# Designing a minibinder around the histidine of an HPt domain

An exposed histidine, a side chain that can both stack and form hydrogen bonds, marked this site on an HPt domain-containing protein from Spongiibacteraceae. Beside it ran a helical surface of small and hydrophobic residues, covered by the first and third helices of an 83-residue minibinder.

Target sequence: MSERELNEKPSVDAQLATLQAEYIANLYERVLPVLSLWQDYIASDYSPELLRDVYRKVHAIAGTSSILNVKPIDRLSNQVQIKIQTVLQAADIETTLIAEIGLTLNEILDVAKSGDINAPPINLNT

Starting binder: SESELEILREILELIAEAPPEELKILWKMVKKSKLDPELKQIVLYMFKRGYKFNEENEEEEEDEDEGMPELVRFFKKFIKSAQ

Folding the sequences together gives this model.
Amino acid sequence: MSERELNEKPSVDAQLATLQAEYIANLYERVLPVLSLWQDYIASDYSPELLRDVYRKVHAIAGTSSILNVKPIDRLSNQVQIKIQTVLQAADIETTLIAEIGLTLNEILDVAKSGDINAPPINLNT
Amino acid sequence: SESELEILREILELIAEAPPEELKILWKMVKKSKLDPELKQIVLYMFKRGYKFNEENEEEEEDEDEGMPELVRFFKKFIKSAQ
Repeated sequence: MSERELNEKPSVDAQLATLQAEYIANLYERVLPVLSLWQDYIASDYSPELLRDVYRKVHAIAGTSSILNVKPIDRLSNQVQIKIQTVLQAADIETTLIAEIGLTLNEILDVAKSGDINAPPINLNT
Repeated sequence: SESELEILREILELIAEAPPEELKILWKMVKKSKLDPELKQIVLYMFKRGYKFNEENEEEEEDEDEGMPELVRFFKKFIKSAQ
């Protein structure tokens, strides 16, 4: 058996690292549409339909970041999710909460753009 | 391989959005499957993390039951094709 054949199988760790690196490399492009949709929500005078669309996109980012161990995005997007759910359940629009969501979404975008993202190697035992 | 990575990308998108009870069913299916051990290990990890995340954030969990049978049927076909 040749060394070449032994080296053809990527390890579990290598596959996870590839997925993580790929996600981080494309994260800015993934977050940009969320900000665009958020602005559409504001422009629509707070359409609940558009806010649900924002929620779904943020939820996907939070879930993927959690699985791939992209810690600051995991944390910030989870915060946004909770706040969006509060807005969706409320009878009236809370302008302070709307402002907080917008600021946190822009923070997510800034982190995604930075390239200095705390994403430790994925450990399957955790 | 590139085909395994593409499969993992699709599973990742599914897991990131699925409700916890769907994830629990799918996790059990993967556990009992004859998937390649390395692929199975990664998929089980993804389900574990996705389940933990969705459990912590579930508020509208019990709303959409009609989607679950179709998702389960899709994933059964997927696991069979990957074995």

Every structure here was computed, and every verdict rests on predicted interface quality rather than measured affinity. Each design was made from the working design, the best so far, and compared with it. All edits were to the binder.

## The acidic loop and neighbouring helices

The first design made E58P and E61P in the loop after helix 3, where neither glutamate had a steady target contact. The predicted call: better. The backbones of Pro58 and binder Asn57 now hydrogen-bonded to target Tyr55 and His59 respectively, while Pro61 made no lasting contact. Stiffening the loop or trimming its charge may have helped it settle. This became the working design.

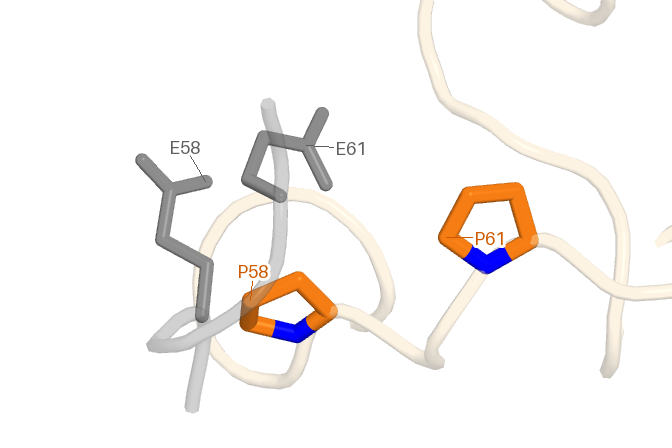
E58P and E61P, with old side chains gray and new ones orange; target residues, blue in close-ups, lie too far away to be drawn here. In every panel, a dashed line is a polar contact in that particular model; the discussion ignores those that don't recur across predictions.

Next came A16E, R49Y and E62V. Ala16 had rested on target Gly63, Arg49 had bonded to the backbone of target Ser66 and touched Ile67, and Glu62 had paired with target Arg56. With these edits, binding was likely to be far poorer. The model could not place the binder with confidence, leaving no contacts to read. Crowding a glutamate against Gly63 was one plausible cause.

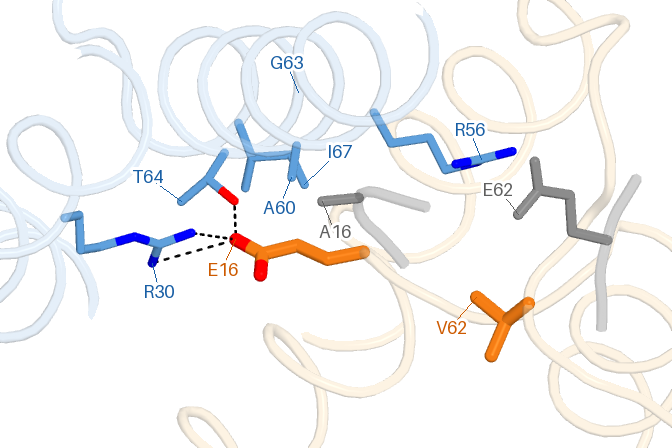
A16E and E62V near target Arg56, Gly63 and Thr64.

E17L and E38A replaced glutamates lying against target Ala60 and Val12 respectively. What happened to predicted binding was that it stayed put. Leu17 still met Ala60, while Ala38 only grazed target Glu8 and Val12. Neither charge seemed essential, and the working design stood.

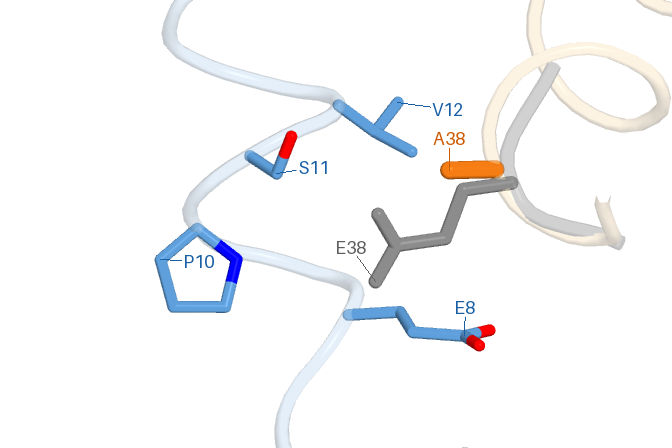
E38A beside target Glu8 and Val12.

N54Q and P58H altered an asparagine that brushed target His59 and the proline bonded to target Tyr55. Here was the call: predicted binding was flat. Gln54 hydrogen-bonded to His59, but the backbone bonds from binder positions 57 and 58 disappeared. Gains and losses may have cancelled, and neither edit was kept.

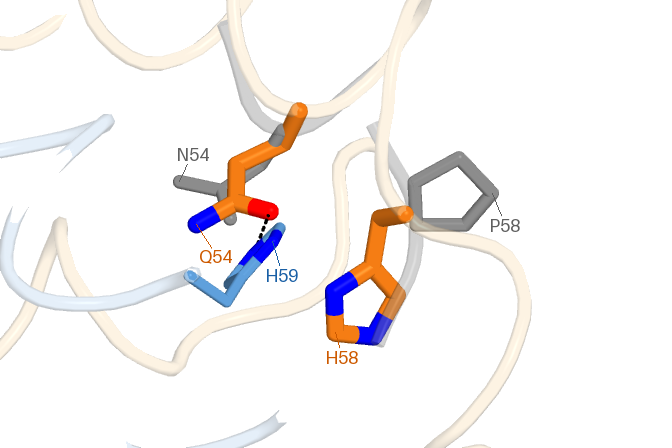
N54Q and P58H around target His59.

## Around the target's Ile67 and His59

Another design combined L12P, E17N and R49Y. Leu12 had nestled against target Thr64, Ile67 and Leu68, Glu17 against Ala60, and Arg49 against Ser66 and Ile67. The computed call: worse. Pro12 lost Thr64, Asn17 only skimmed the target, and Tyr49 kept Ile67 without the bond to Ser66. Proline disrupts helices, making L12P a natural suspect, although both designs containing R49Y had now fared badly.

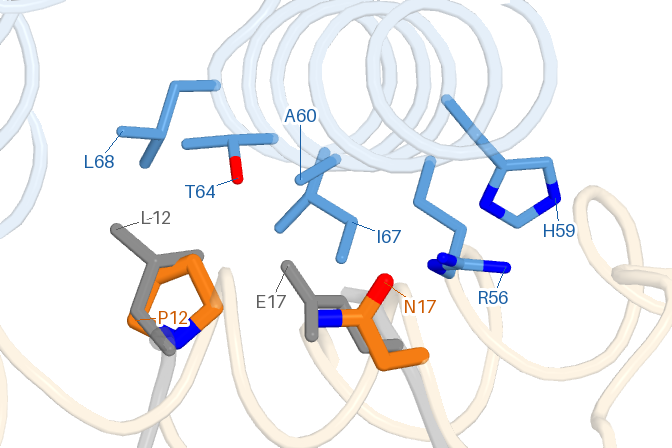
L12P and E17N along target Ala60, Thr64, Ile67 and Leu68.

G50A and N57F changed a glycine at the fringe of target Ile67 and the asparagine whose backbone bonded to target His59. With both made, binding was expected to be comparable. Ala50 remained peripheral, while Phe57 kept the backbone bond and reached target Asn78, Gln81 and Ile82. The contacts did not explain why this extra coverage brought no gain, and the edits were dropped.

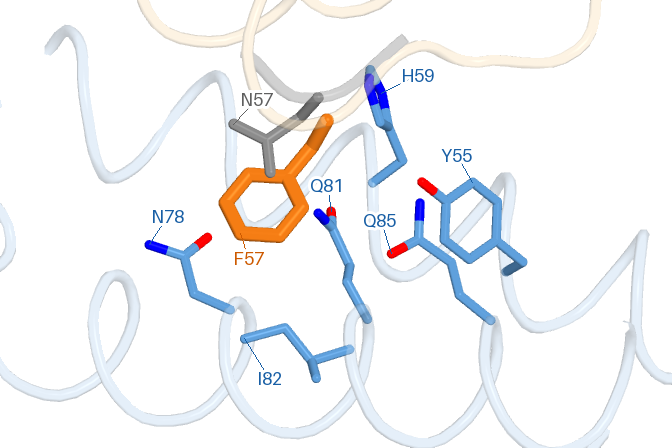
N57F near target His59, Asn78, Gln81 and Ile82.

R49V, E59Y and E62D followed. Arg49 had contacted target Ser66 and Ile67, Glu59 had leaned on target His59, and Glu62 had formed a salt bridge with target Arg56. Predicted binding went up. Val49 kept Ile67, Tyr59 lay against His59, and Asp62 touched Arg56 without the salt bridge. Binder Glu60 also came to rest on target Arg52 and Tyr55. A compact hydrophobe may have suited Ile67 better than a long, charged arginine, but the edits could not be credited separately. All three entered the working design.

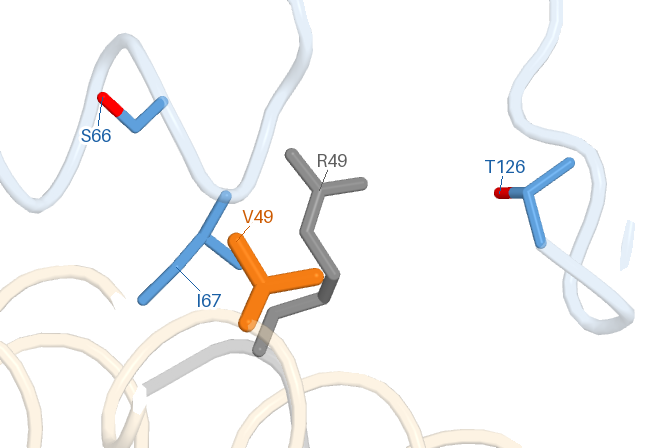
R49V beside target Ser66, Ile67 and Thr126.

## The rim and the hydrophobic patch

L5M and E38N acted opposite the target's first helix, where Leu5 had covered target Gln15, Thr18 and Leu19, and Glu38 had touched Val12. The call was that predicted binding was flat. Met5 covered the same residues, and Asn38 met target Glu8 and Val12. These swaps appeared to preserve the existing fit, and were not adopted.

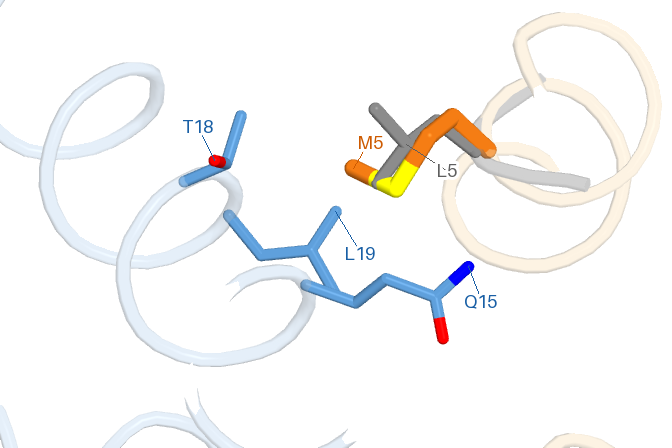
L5M against target Gln15, Thr18 and Leu19.

E13R and P58I replaced a glutamate paired with target Arg30 and the proline bonded to target Tyr55. The predicted call: no difference. Arg13 found no steady partner, while Ile58 kept the backbone bond and added target Gln85. The Arg30 salt bridge seemed dispensable, perhaps because water competes for exposed charges. The working design stayed.

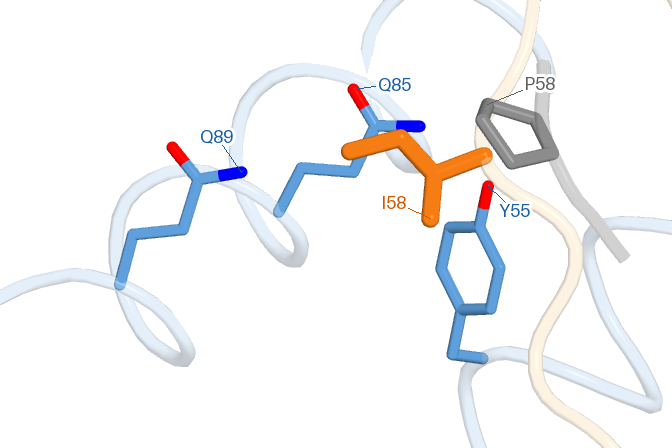
P58I near target Tyr55, Gln85 and Gln89.

Then came L12K, Q41N and E60H. Leu12 had sat on target Ile67 and Leu68, and Gln41 on target Leu124. Glu60 had engaged target Arg52, Tyr55 and Arg56, with a salt bridge to Arg52. With these edits, binding was likely to be poorer. Lys12 lost Ile67 and brought its positive charge near target Arg30, Asn41 scarcely reached Leu124, and His60 had no stable contact. Charge on a hydrophobic patch and the loss of an ion pair could both have contributed.

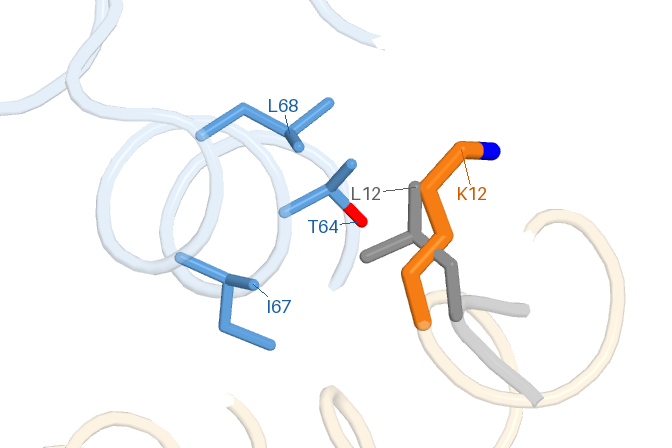
L12K facing target Thr64, Ile67 and Leu68.

## The target's arginines and their surroundings

Q41K, N54Q and E60D altered the glutamine on target Leu124, the asparagine then bonded to target His59, and the glutamate spanning target Arg52, Tyr55 and Arg56. Predicted binding stayed put. Gln54 kept its bond, but Lys41 and Asp60 only grazed Leu124 and Arg56 respectively. Binder Tyr59 picked up Arg56, so the loop may have compensated by rearranging. Nothing was carried forward.

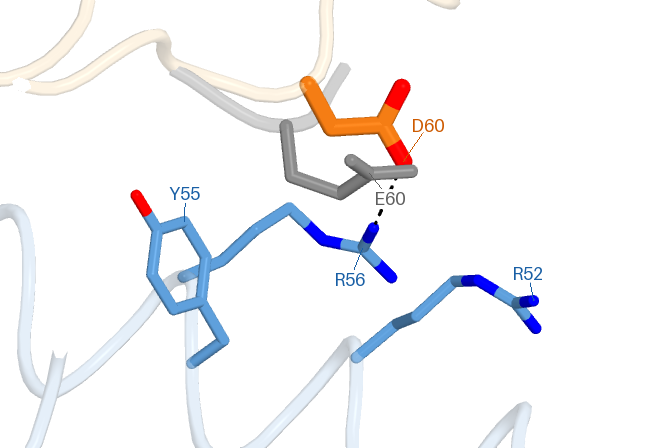
E60D by target Arg52, Tyr55 and Arg56.

Y59Q and D62Q replaced loop residues resting on target His59 and Arg56 respectively. Here the call was that expected binding was flat. Gln59 still lay against the histidine, and Gln62 just brushed the arginine. Neither the ring nor the charge seemed necessary, which hinted that R49V had mattered in the earlier gain. The working design was retained.

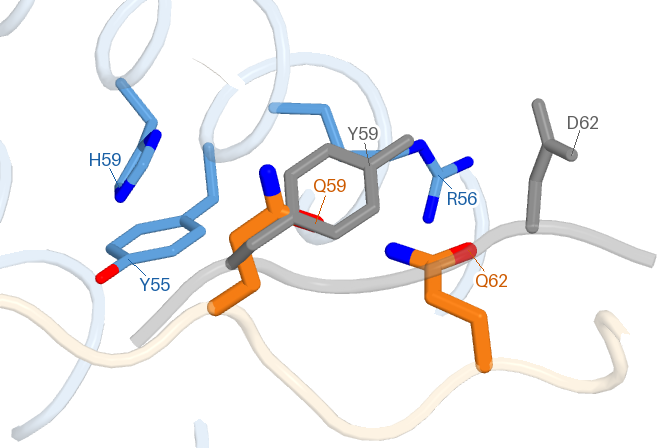
Y59Q and D62Q near target Tyr55, Arg56 and His59.

F53I, N57F and E60D came together. Phe53 had covered target His59, Ala62 and Gly63, Asn57 had bonded to target His59 and Asn78, and Glu60 had spanned target Arg52, Tyr55 and Arg56. The computed call: no difference. Ile53 sat on target Gly63 and Ser66, Phe57 spread over target Gln81, Ile82 and Gln85, and Asp60 hardly touched Arg56. The new ring may have offset losses elsewhere, but the design was not kept.

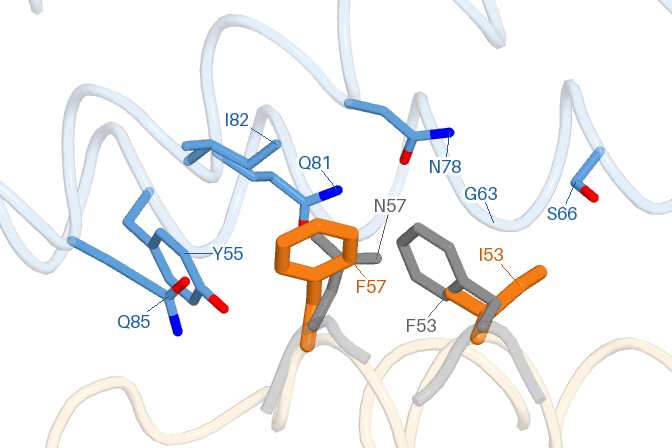
F53I and N57F with target Gly63, Ser66, Gln81, Ile82 and Gln85.

## The binder's helices across the central surface

L12M and E17D changed the leucine on target Ile67 and Leu68 and a glutamate that by now barely reached target Ala60. With this pair, binding was likely to be far better. Met12 added target Thr64, Asp17 hydrogen-bonded to target His59 and rested on Ala60, and binder Ala16 settled onto target Gly63 and Thr64. Flexible methionine may have fitted the patch more closely while the shorter acid met the histidine, though neither edit was tested alone. Both joined the working design.

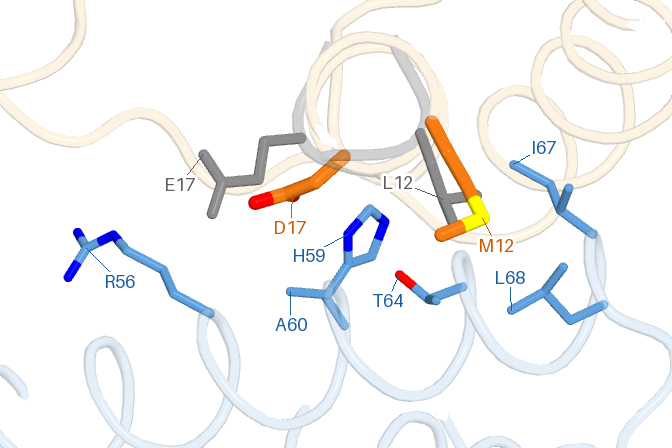
L12M and E17D along target His59, Ala60, Thr64, Ile67 and Leu68.

L39Q, I42F and M46L reworked helix 3. Leu39 had skimmed target Gln15, Ile42 had pressed on Val12 and Gln15, and Met46 on Ile67. Predicted binding went down sharply. Gln39 remained marginal, Phe42 met target Val12 and Leu16, and Leu46 almost lost Ile67. The bulky ring or the loosened contact at position 46 may have upset the seating of the helices, since binder Ala16 also left target Thr64.

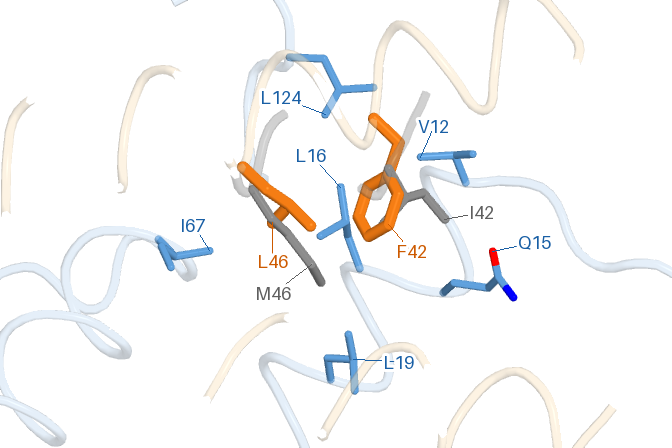
I42F and M46L near target Val12, Gln15, Leu16 and Ile67.

F53I and E60D were then tried without N57F. Phe53 had covered target His59, Ala62 and Gly63, and Glu60 now had salt bridges to both target Arg52 and Arg56. Here was the call: predicted binding was down. Asp60 kept both bridges, whereas Ile53 gave up His59 and Ala62 and gained target Ser66. Losing the flat ring was the likelier cause. Phe57 may have masked that cost earlier, though the working design had also changed since.

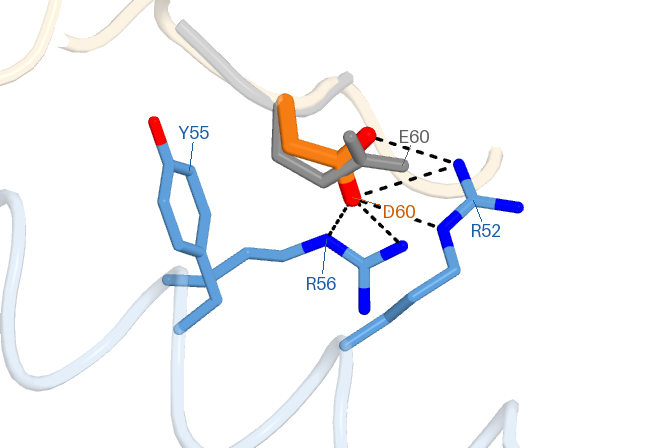
E60D with target Arg52, Tyr55 and Arg56.

M46Q and K48R replaced the methionine on target Ile67 and a lysine bonded to the backbone of target Thr126. The predicted call: far worse. The binder shifted, putting Gln46 by target His59 and Gly63, leaving Arg48 without a steady partner, and breaking binder Asp17's contacts. A polar amide probably suited Ile67 poorly, although K48R could have shared the blame.

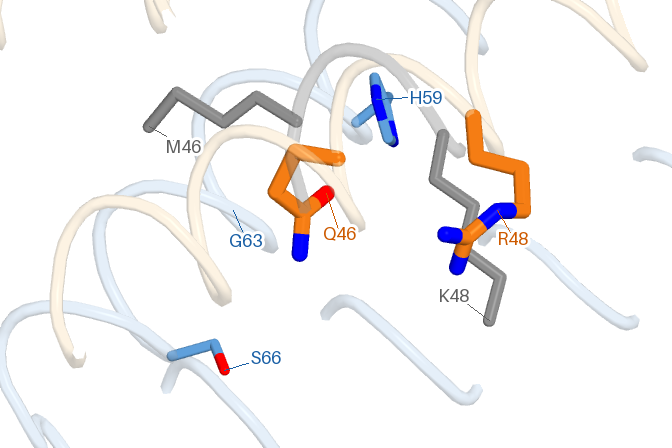
M46Q and K48R near target His59, Gly63 and Ser66, with the old binder laid onto the new pose.

A16V and Q41K altered the alanine on target Gly63 and Thr64 and the glutamine on target Val12 and Leu124. With these made, binding was expected to be poorer. Val16 traded Thr64 for target Ala60, binder Asp17 lost Ala60, and Lys41 only grazed Leu124. Q41K had appeared in a neutral design before, so suspicion fell on valine's branched side chain crowding a close approach between helices.

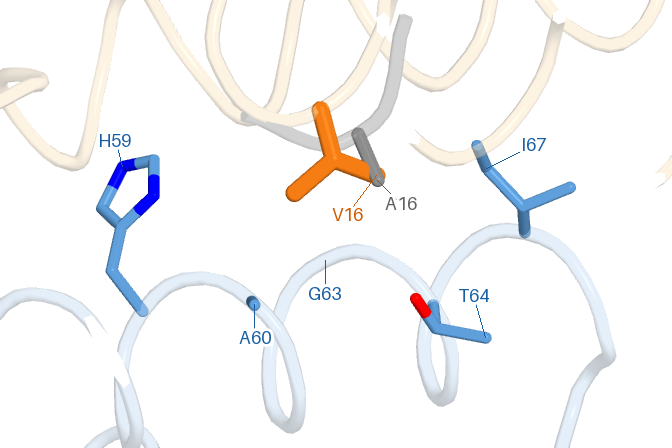
A16V against target Ala60, Gly63 and Thr64.

## What the target wants from a binder

The best design overall carried L12M, E17D, R49V, E58P, E59Y, E61P and E62D. Its interface was modelled with confidence, and it was predicted to bind far better than the starting design.

Final binder: SESELEILREIMELIADAPPEELKILWKMVKKSKLDPELKQIVLYMFKVGYKFNEENPYEPDDEDEGMPELVRFFKKFIKSAQ

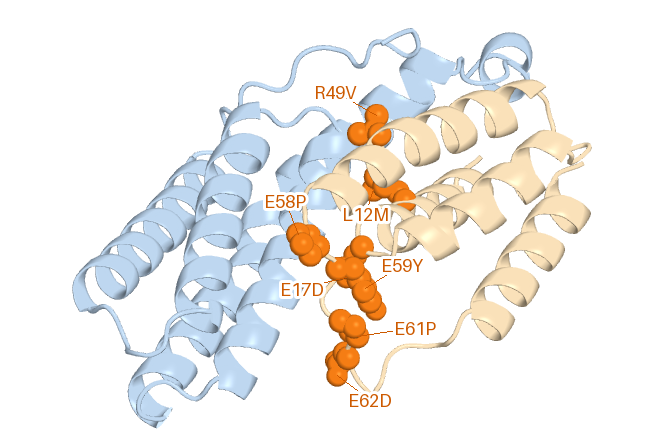
The final complex, with the target pale blue, the binder pale orange and side chains that differ from the start as orange spheres.

The predictions favored a hydrophobic cover for target Ile67, supplied by binder Met12, Met46 and Val49, together with Tyr45, which also bonded to its backbone and was never edited. Near target Gly63 they favored a small residue at binder position 16 and a flat ring at 53. Target His59 was served by binder Asp17 and the backbone of a loop carrying prolines, while binder Glu60 met target Arg52 and Arg56. Binder positions 5, 13, 38, 54, 57, 58 and 59 appeared more forgiving, and added contacts there did not reliably help.

Because edits came in groups, the warnings are inferences. The predictions argued against proline or lysine at binder position 12, anything larger than alanine at 16, and tyrosine at 49. They also favored leaving Ile42, Met46 and Lys48 in place, preserving the close fit of helix 3 along the target.